Binder mutations at the surface of a YbaB/EbfC protein

A lone glutamate sits in a loop beside an otherwise largely helical, methionine-rich site on the target, a YbaB/EbfC family nucleoid-associated protein from Saganbacteria. The starting minibinder has 93 residues and meets this site mainly through its fifth helix, with help from its first two. All structures and binding effects here are computed, and only experiments could confirm them.

Target sequence: MIFGNIGKMGEMLKQAKLIKDAMCKIKCEGEAHGLKVFVNGEMDIIDVQIPANAEASKLAGNFREAANKALHKAKQEAAKLMQGMGGLGLPGM

Starting binder: ETFRELLNRPGFEEFEDFLSNALGYDSLNIRRFFDAMRRGDERAAKRYKDRAIREIERAAARNAGSADYRRIAEAHIYILDLFYYLFIKLYLH

Modelled complex:
């Protein structure tokens, strides 16, 4: 019967929601020359902090460097959660 | 890359088999969804995910007198959507 596995499917849903929530709580920072970029696990930039002494001619490069550092960290955190997905009741994980 | 490794990891087939057979028969739409993600085919993955969701909703509608059918359908759809979300965020980015 398709629904003889109600308990199993419910447990998988609970674990999937925990993983999604953990993804949404990932917050990582990258910095370049005082410029800070904050990202989340959905790879959205959620904040940028520009230092008071920022030099306009270097702003774009510093942003790019800070953003790429933040995104790299966020991808690594997401990869850790992905390895935990083997715990969704999957055998051999 | 980590997402692709998850889809090909030994033991993942049992999870895929469970999910594909949750309707009481083997769903080709769900199988093709996972295959499309393995090959990086975003358009096919979305198409088969959407087809699988419609298939699940139709099954739930034929059993509309049961809240258990609704709960399982919602769990099933959430899990498919989560895999597609991770595919988009981690494999294609």
């Amino acid at each position: 019967m398709i629904f003889g596995n109600i308990g199993k499917m419910g447990e998988m849903l609970k674990q999937a929601k925990l993983i999604k929530d953990a993804m949404c709580k990932i917050k990582c920072e990258g910095e370049a020359h005082g410029l800070k970029v904050f990202v989340n696990g959905e790879m959205d930039i959620i904040d940028v902090q520009i230092p008071a002494n920022a030099e306009a001619s270097k702003l774009a490069g510093n942003f790019r460097e800070a953003a790429n550092k933040a995104l790299h960290k966020a991808k690594q955190e997401a990869a850790k959660l992905m390895q935990g997905m083997g715990g969704l009741g999957l055998p051999g994980m | 890359e980590t997402f692709r490794e998850l889809l090909n990891r030994p033991g993942f087939e049992e999870f895929e088999d469970f999910l594909s057979n949750a309707l009481g028969y083997d769903s080709l739409n769900i199988r093709r969804f996972f295959d499309a993600m393995r090959r990086g085919d975003e358009r096919a993955a979305k198409r088969y995910k959407d087809r699988a969701i419609r298939e699940i909703e139709r099954a739930a509608a034929r059993n509309a007198g049961s809240a258990d059918y609704r709960r399982i359908a919602e769990a099933h759809i959430y899990i498919l959507d989560l895999f597609y979300y991770l595919f988009i965020k981690l494999y294609l980015h």

Mutations are always in the binder. Each design is made from and compared with the baseline, the best binder up to that point.

1. Y69H/K89R leaves predicted binding about the same. In helix 5, histidine loses the contacts Tyr69 makes with target Ile2 and Phe3. Arg89 keeps the lysine's hydrogen bond to the backbone of target Glu42, the loop glutamate, and also rests against that residue. The loss and gain may offset each other, and neither mutation is kept.

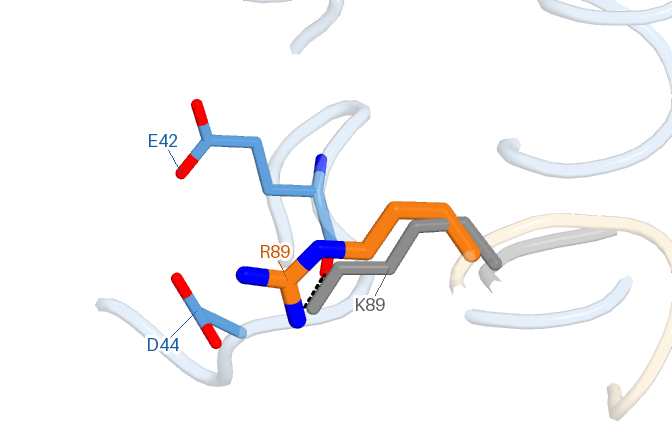
K89R is shown near target Glu42 and Asp44, with the old side chain gray, the new one orange and target residues blue. Throughout, dashed lines are the polar contacts of just the one model drawn; some don't hold up in repeat predictions, and the text doesn't count them.

2. E14G has no appreciable effect on the predicted stability of the complex. Binder Glu14, in helix 2, only grazes target Pro91, and glycine makes no lasting contact, so there seems to be little to lose in this setting. The baseline stands.

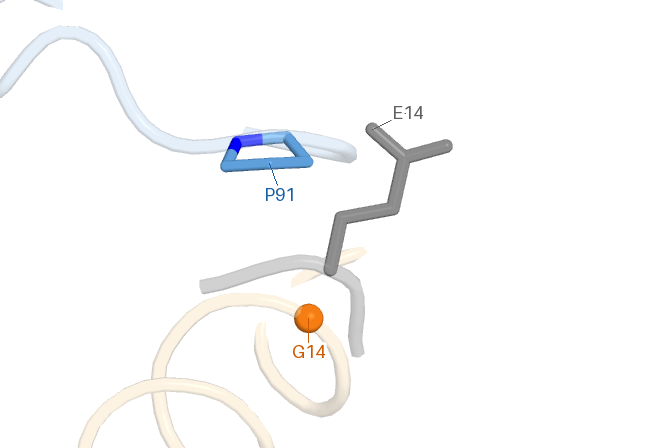
E14G is shown with target Pro91.

3. A22L/A75L is predicted to destabilize the complex greatly and is dropped. Binder Ala22, in a loop, brushes target Ile2 and Met9, while Ala75 in helix 5 sits against target Met9 and Leu13. The mutant cannot be placed reliably on the target. Crowding is plausible, but either leucine could be responsible.

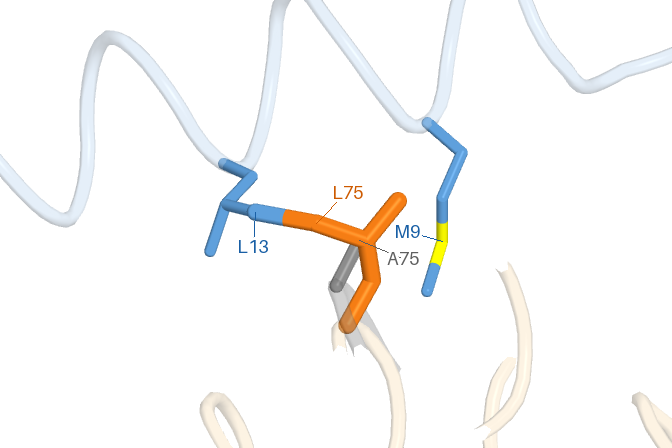
A75L is shown with target Met9 and Leu13.

4. With A75W alone, predicted binding is much weaker, and alanine stays. No dependable model of the complex emerges. The likely reason is that binder Ala75 lies so close to target Met9 and Leu13 that a methyl group fits where an indole ring cannot, however hydrophobic the surroundings.

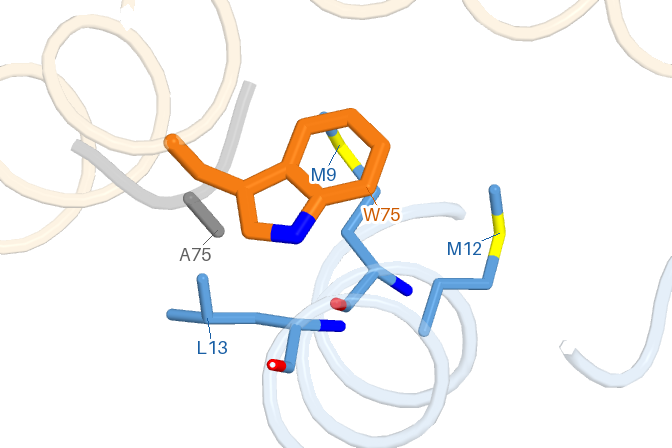
A75W appears beside target Met9, Met12 and Leu13.

5. E14I/L90T weakens predicted binding and is not kept. Binder Glu14 has little contact to lose, whereas Leu90, late in helix 5, lies against target Ala78 and Met82. A shorter, polar threonine may cover that patch poorly, though the mutant's placement is uncertain and the mutations are not separated.

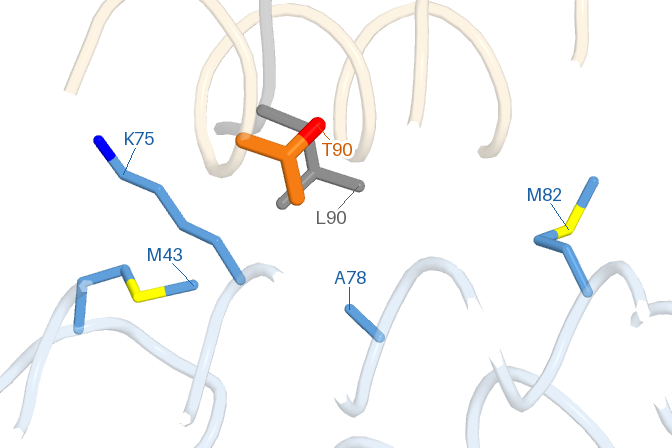
L90T is shown with target Met43, Lys75, Ala78 and Met82.

6. F18M/Y85Q is predicted to destabilize the complex, so both aromatic residues stay. Phe18 in binder helix 2 covers target Lys8, Met9 and Met12. Tyr85 in helix 5 meets target Lys20 and hydrogen-bonds to Glu42. Flexible replacements may not reproduce the broad contact of either ring, but there is no reliable structure to check.

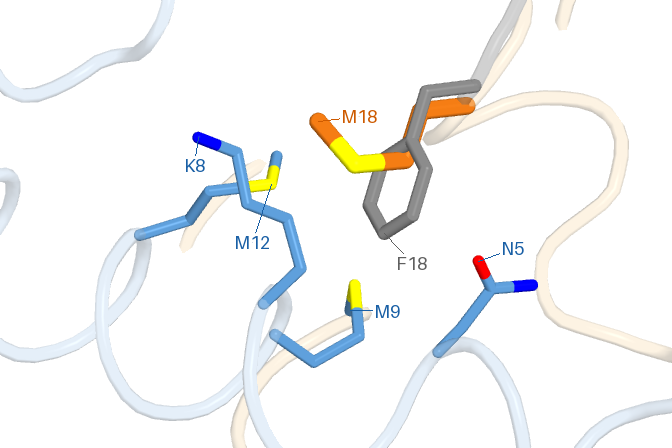
F18M appears with target Asn5, Lys8, Met9 and Met12.

7. For R9K/Y69S/I72V/I79E, predicted binding is far weaker, and the set is discarded. Binder Arg9 is peripheral, but Tyr69, Ile72 and Ile79 together cover target Ile2, Phe3, Ile6, Met9 and Met12. The mutations trim this nonpolar face and put a charge where Ile79 meets target Met12. Either could be costly, and the bound arrangement is unresolved.

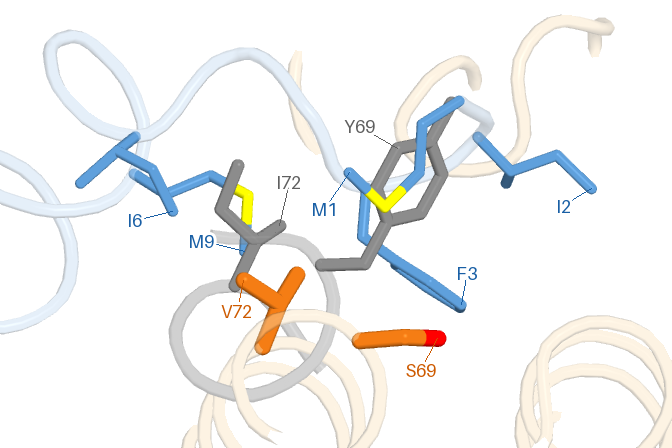
I72V and Y69S are shown with target Met1, Ile2, Phe3, Ile6 and Met9.

8. F12Y/L86F is predicted to neither stabilize nor destabilize the complex appreciably. In helix 2, where Phe12 has no steady partner, tyrosine reaches target Met82 and Met85 and hydrogen-bonds to the Met82 backbone. In helix 5, Phe86 adds target Ile19 to the leucine's contacts with Met23 and Met82. The binder also shifts, gaining some contacts elsewhere but losing those of Thr2 with target Ala79 and Tyr78 with target Ala16. The pair is not adopted.

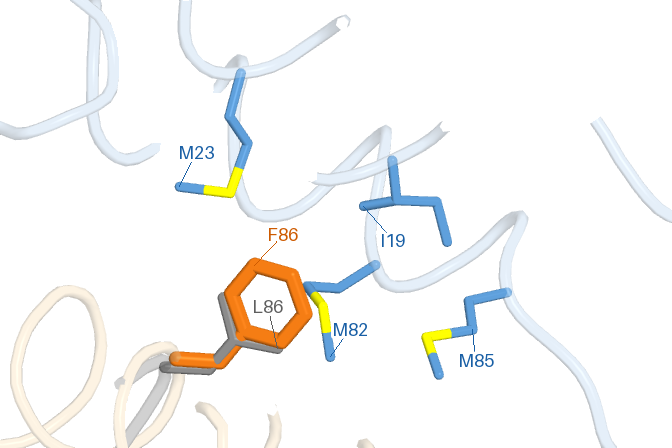
L86F is shown among target Ile19, Met23, Met82 and Met85.

9. T2E/Y78N sharply weakens predicted binding and is set aside. Binder Thr2, in the opening loop, touches target Ala79 and Met82, and Tyr78 in helix 5 spans target Leu13, Ala16 and Lys17. Asparagine probably cannot cover that stretch, although the mutant has no trustworthy placement and T2E may contribute.

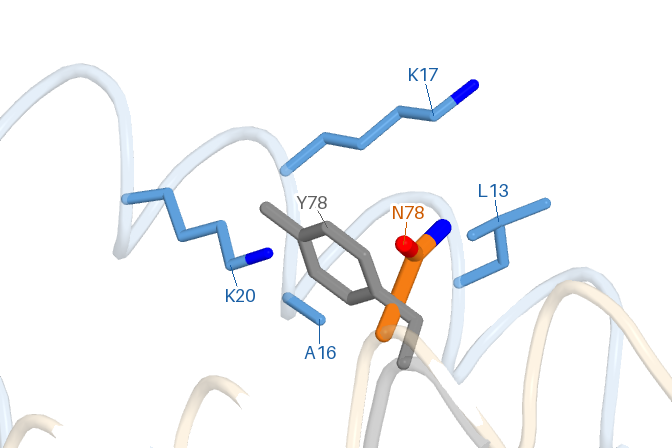
Y78N appears with target Leu13, Ala16, Lys17 and Lys20.

10. H76N/K89N is predicted to stabilize the complex and becomes the baseline. Both helix 5 asparagines make only faint contact: Asn76 eases away from target Met9, and Asn89 gives up the backbone hydrogen bond to target Glu42. Binder Tyr85 also loses its bond to that glutamate, but Ile72, Tyr78 and Tyr85 gain contacts with target Ile2, Lys20 and Met23, respectively. Smaller side chains may let the helix settle more favorably.

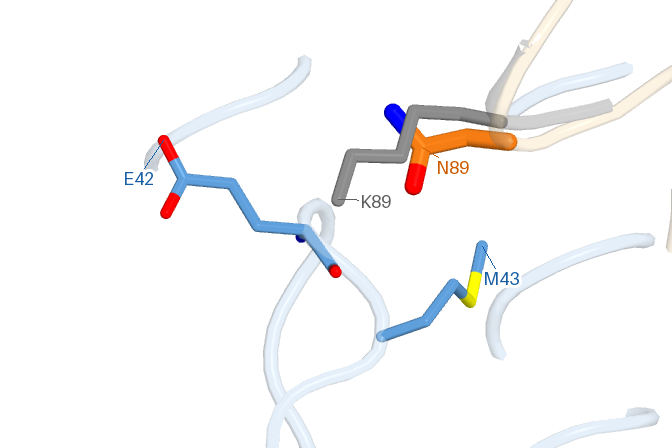
K89N is shown with target Glu42 and Met43.

11. Predicted binding is weaker with E1D/F18S, and the baseline holds. Neither acidic residue at binder position 1 engages the target steadily. Ser18 still meets target Lys8 and Met12 but loses the ring's reach to Asn5 and Met9, and binder Ile72 also parts from target Met9. Lost nonpolar coverage at position 18 is the likelier cause, though it is not isolated.

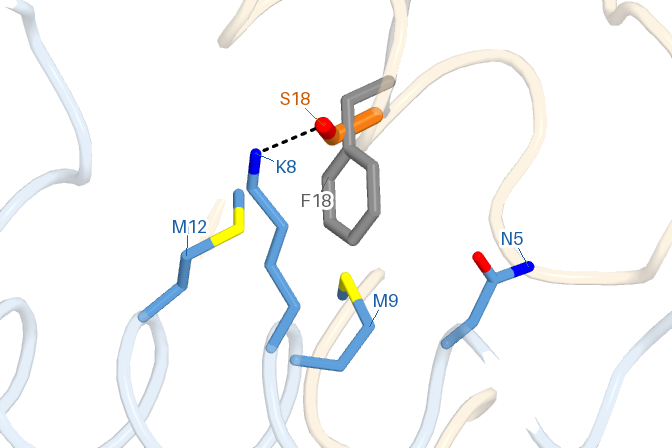
F18S appears beside target Asn5, Lys8, Met9 and Met12.

12. E14A/A22S/Y69F/N89K is predicted to destabilize the complex and is not carried forward. Binder position 14 remains out of contact, Phe69 keeps target Ile2, and Ser22 trades a backbone hydrogen bond with target Asn5 for contact with Met9. Lys89 regains the bond to the backbone of target Glu42, yet other helix 5 residues lose contacts with target Ile19, Lys20 and Met23. Those losses may outweigh the recovered bond.

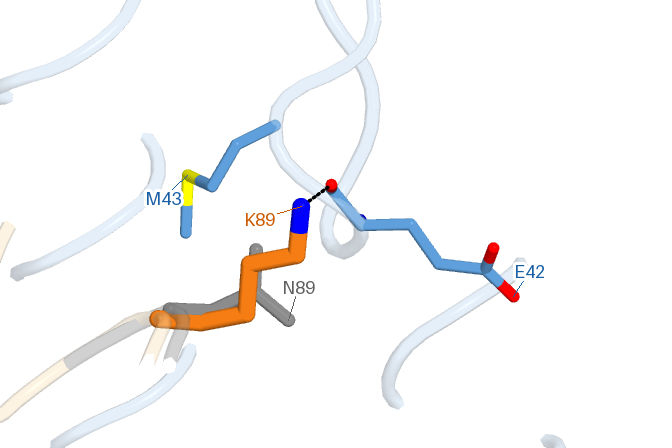
N89K is shown with target Glu42 and Met43.

13. L86F on its own strengthens predicted binding and is kept. In this baseline, binder Leu86 touches target Met23 and Met85, whereas phenylalanine reaches Ile19, Met23 and Met82. The larger ring appears to bridge the nonpolar faces of two target helices. Its lack of benefit in design 8 may reflect the accompanying F12Y or the different baseline.

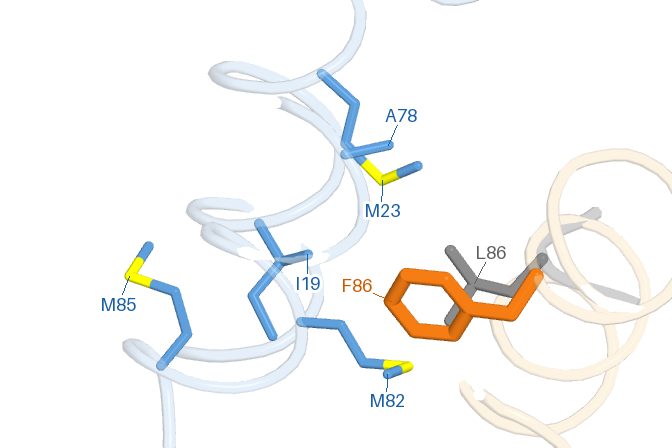
L86F appears among target Ile19, Met23, Ala78, Met82 and Met85.

14. L90M gives weaker predicted binding, so leucine remains. Methionine keeps contact with target Ala78 and Met82 while exchanging Lys75 for Ala79, and binder Leu82 picks up target Met85. These contacts do not readily explain the decline.

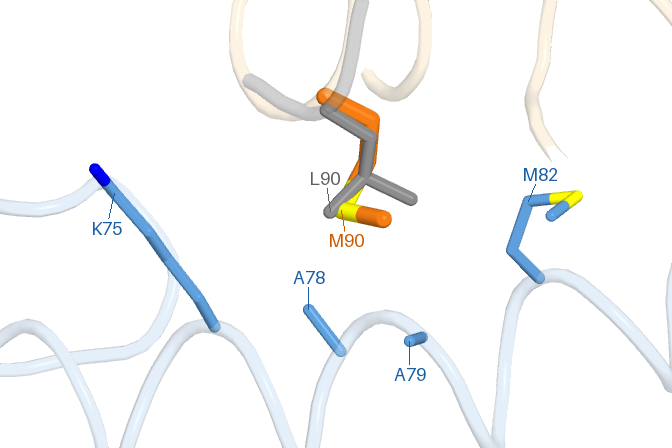
L90M is shown with target Lys75, Ala78, Ala79 and Met82.

15. E1H is predicted to destabilize the complex and is dropped. The binder's first residue keeps its backbone hydrogen bond to target Gln83, but histidine does not nestle against that residue as glutamate now does. This may account for the result, despite a new contact between binder Leu6 and target Met93.

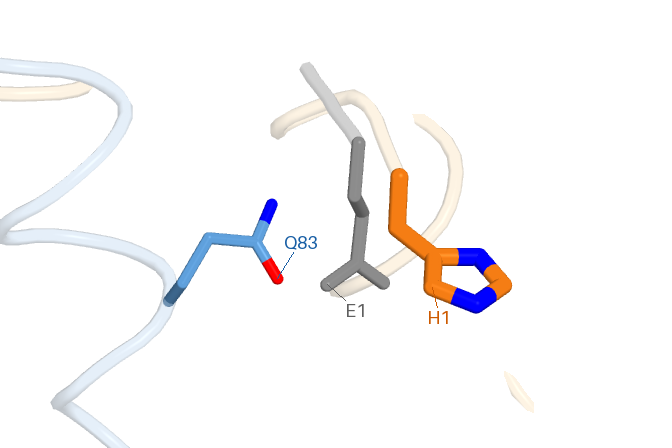
E1H appears beside target Gln83.

16. With F15V/N89K, predicted binding is stronger, and both mutations enter the baseline. Phe15 in helix 2 lies against target Met12, Leu88 and Leu90, an area valine only skims. Lys89 replaces the asparagine's contact with target Met43 with a salt bridge to Glu42. Binder Arg9 gains a hydrogen bond to target Gln83, and binder Phe12 and Leu82 reach target Gly86 and Lys20, respectively. Charge pairing and a resettled helix 2 could both contribute.

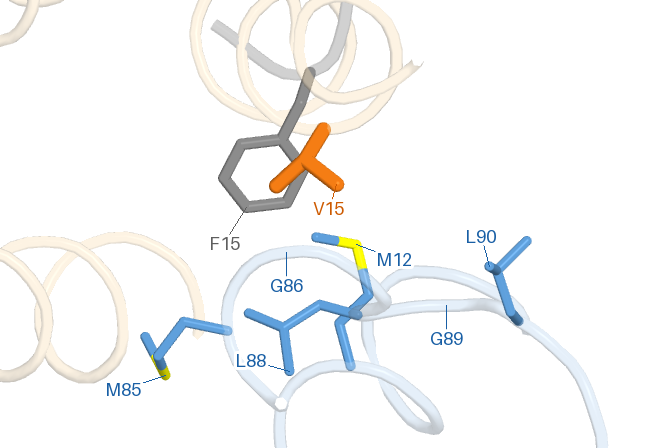
F15V is shown with target Met12, Met85, Gly86, Leu88, Gly89 and Leu90.

17. F86L is predicted to destabilize the complex severely, and phenylalanine is retained. Leucine holds target Met23 and Met82 but loses Ile19 and Met85. Farther away, binder Leu6 and Phe12 leave target Gly86, and Arg9 loses its bond to target Gln83. Together with design 13, this suggests that the ring fills its own space and helps position the rest of the binder.

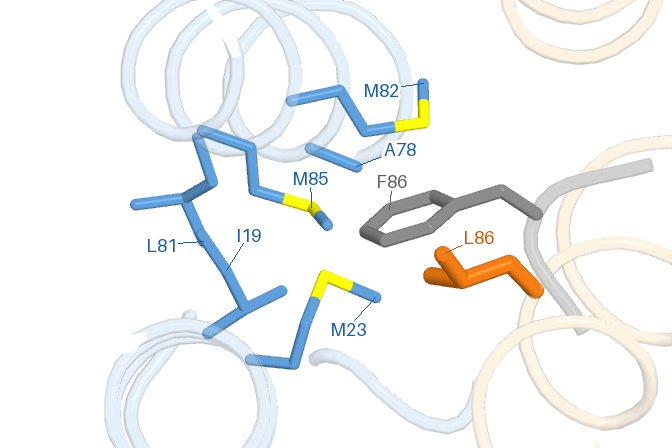
F86L appears among target Ile19, Met23, Ala78, Leu81, Met82 and Met85.

18. E13D/A22S/L90M/Y91E is predicted to stabilize the complex, and the whole set is adopted. Binder positions 13 and 91 make no steady target contact before or after. Ser22 forms a backbone hydrogen bond to target Asn5, where alanine only brushes Ile2 and Met9. Met90 keeps target Ala78 and swaps Met82 for Ala79. In helix 2, Phe12, Glu14 and Val15 gain contacts with target Met85, Gly89 and Met12, respectively. No single mutation can be credited, particularly as L90M alone is unfavorable in design 14.

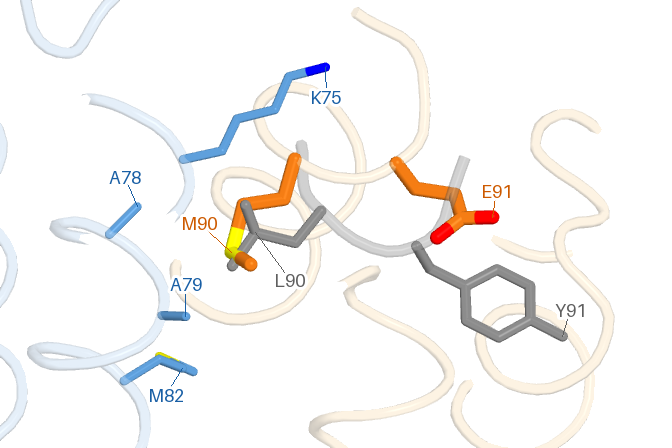
L90M and Y91E are shown with target Lys75, Ala78, Ala79 and Met82.

19. E14G on this baseline weakens predicted binding and is not kept. Glycine loses the glutamate's contact with target Gly89, and binder Phe12, Val15 and Leu19 lose theirs with target Met85, Met12 and Met9, although contacts form elsewhere. Glycine may loosen helix 2, which could matter more than in design 2 now that this stretch engages the target differently.

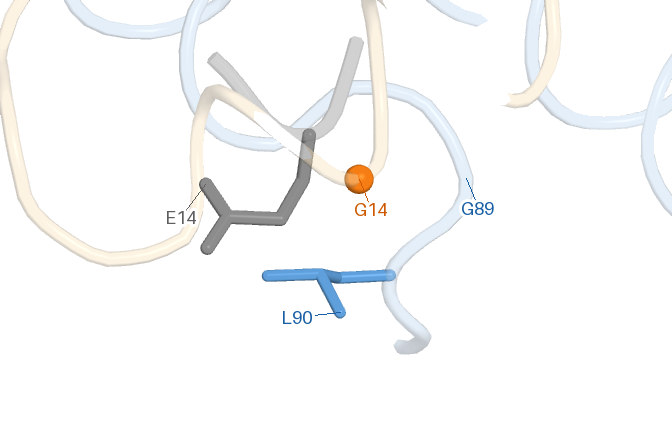
E14G appears beside target Gly89 and Leu90.

The best binder overall is design 18, with far stronger predicted binding than the start and a confidently modelled interface. It carries E13D/F15V/A22S/H76N/L86F/L90M/Y91E, with position 89 back at its original lysine.

Final binder: ETFRELLNRPGFDEVEDFLSNSLGYDSLNIRRFFDAMRRGDERAAKRYKDRAIREIERAAARNAGSADYRRIAEANIYILDLFYYFFIKMELH

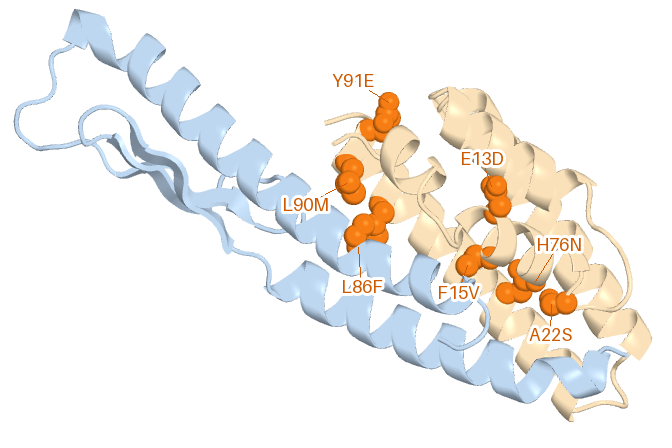
The final complex is shown with the target pale blue, the binder pale orange and side chains that differ from the start as orange spheres.

Against this target, the predictions favor a long, mostly nonpolar helical face with side chains sized to fit. The clearest preferences are phenylalanine at binder position 86, between target Ile19, Met23 and Met82, and a small residue at 75, against target Met9 and Leu13. Binder Ile72, Ile79 and Leu82 extend that face, flanked by the rings of Phe18, Tyr78 and Tyr85, though support for these comes only from contacts or combined mutations. At the polar edge, binder Tyr85 and Lys89 pair with target Glu42, but bonding to it does not ensure stronger predicted binding. Binder position 90 appears to suit a nonpolar side chain, with leucine or methionine depending on context. The predictions argue against bulk at 75, a return to leucine at 86, glycine at 14 once that position meets the target and, less certainly, small polar or charged replacements along the nonpolar face.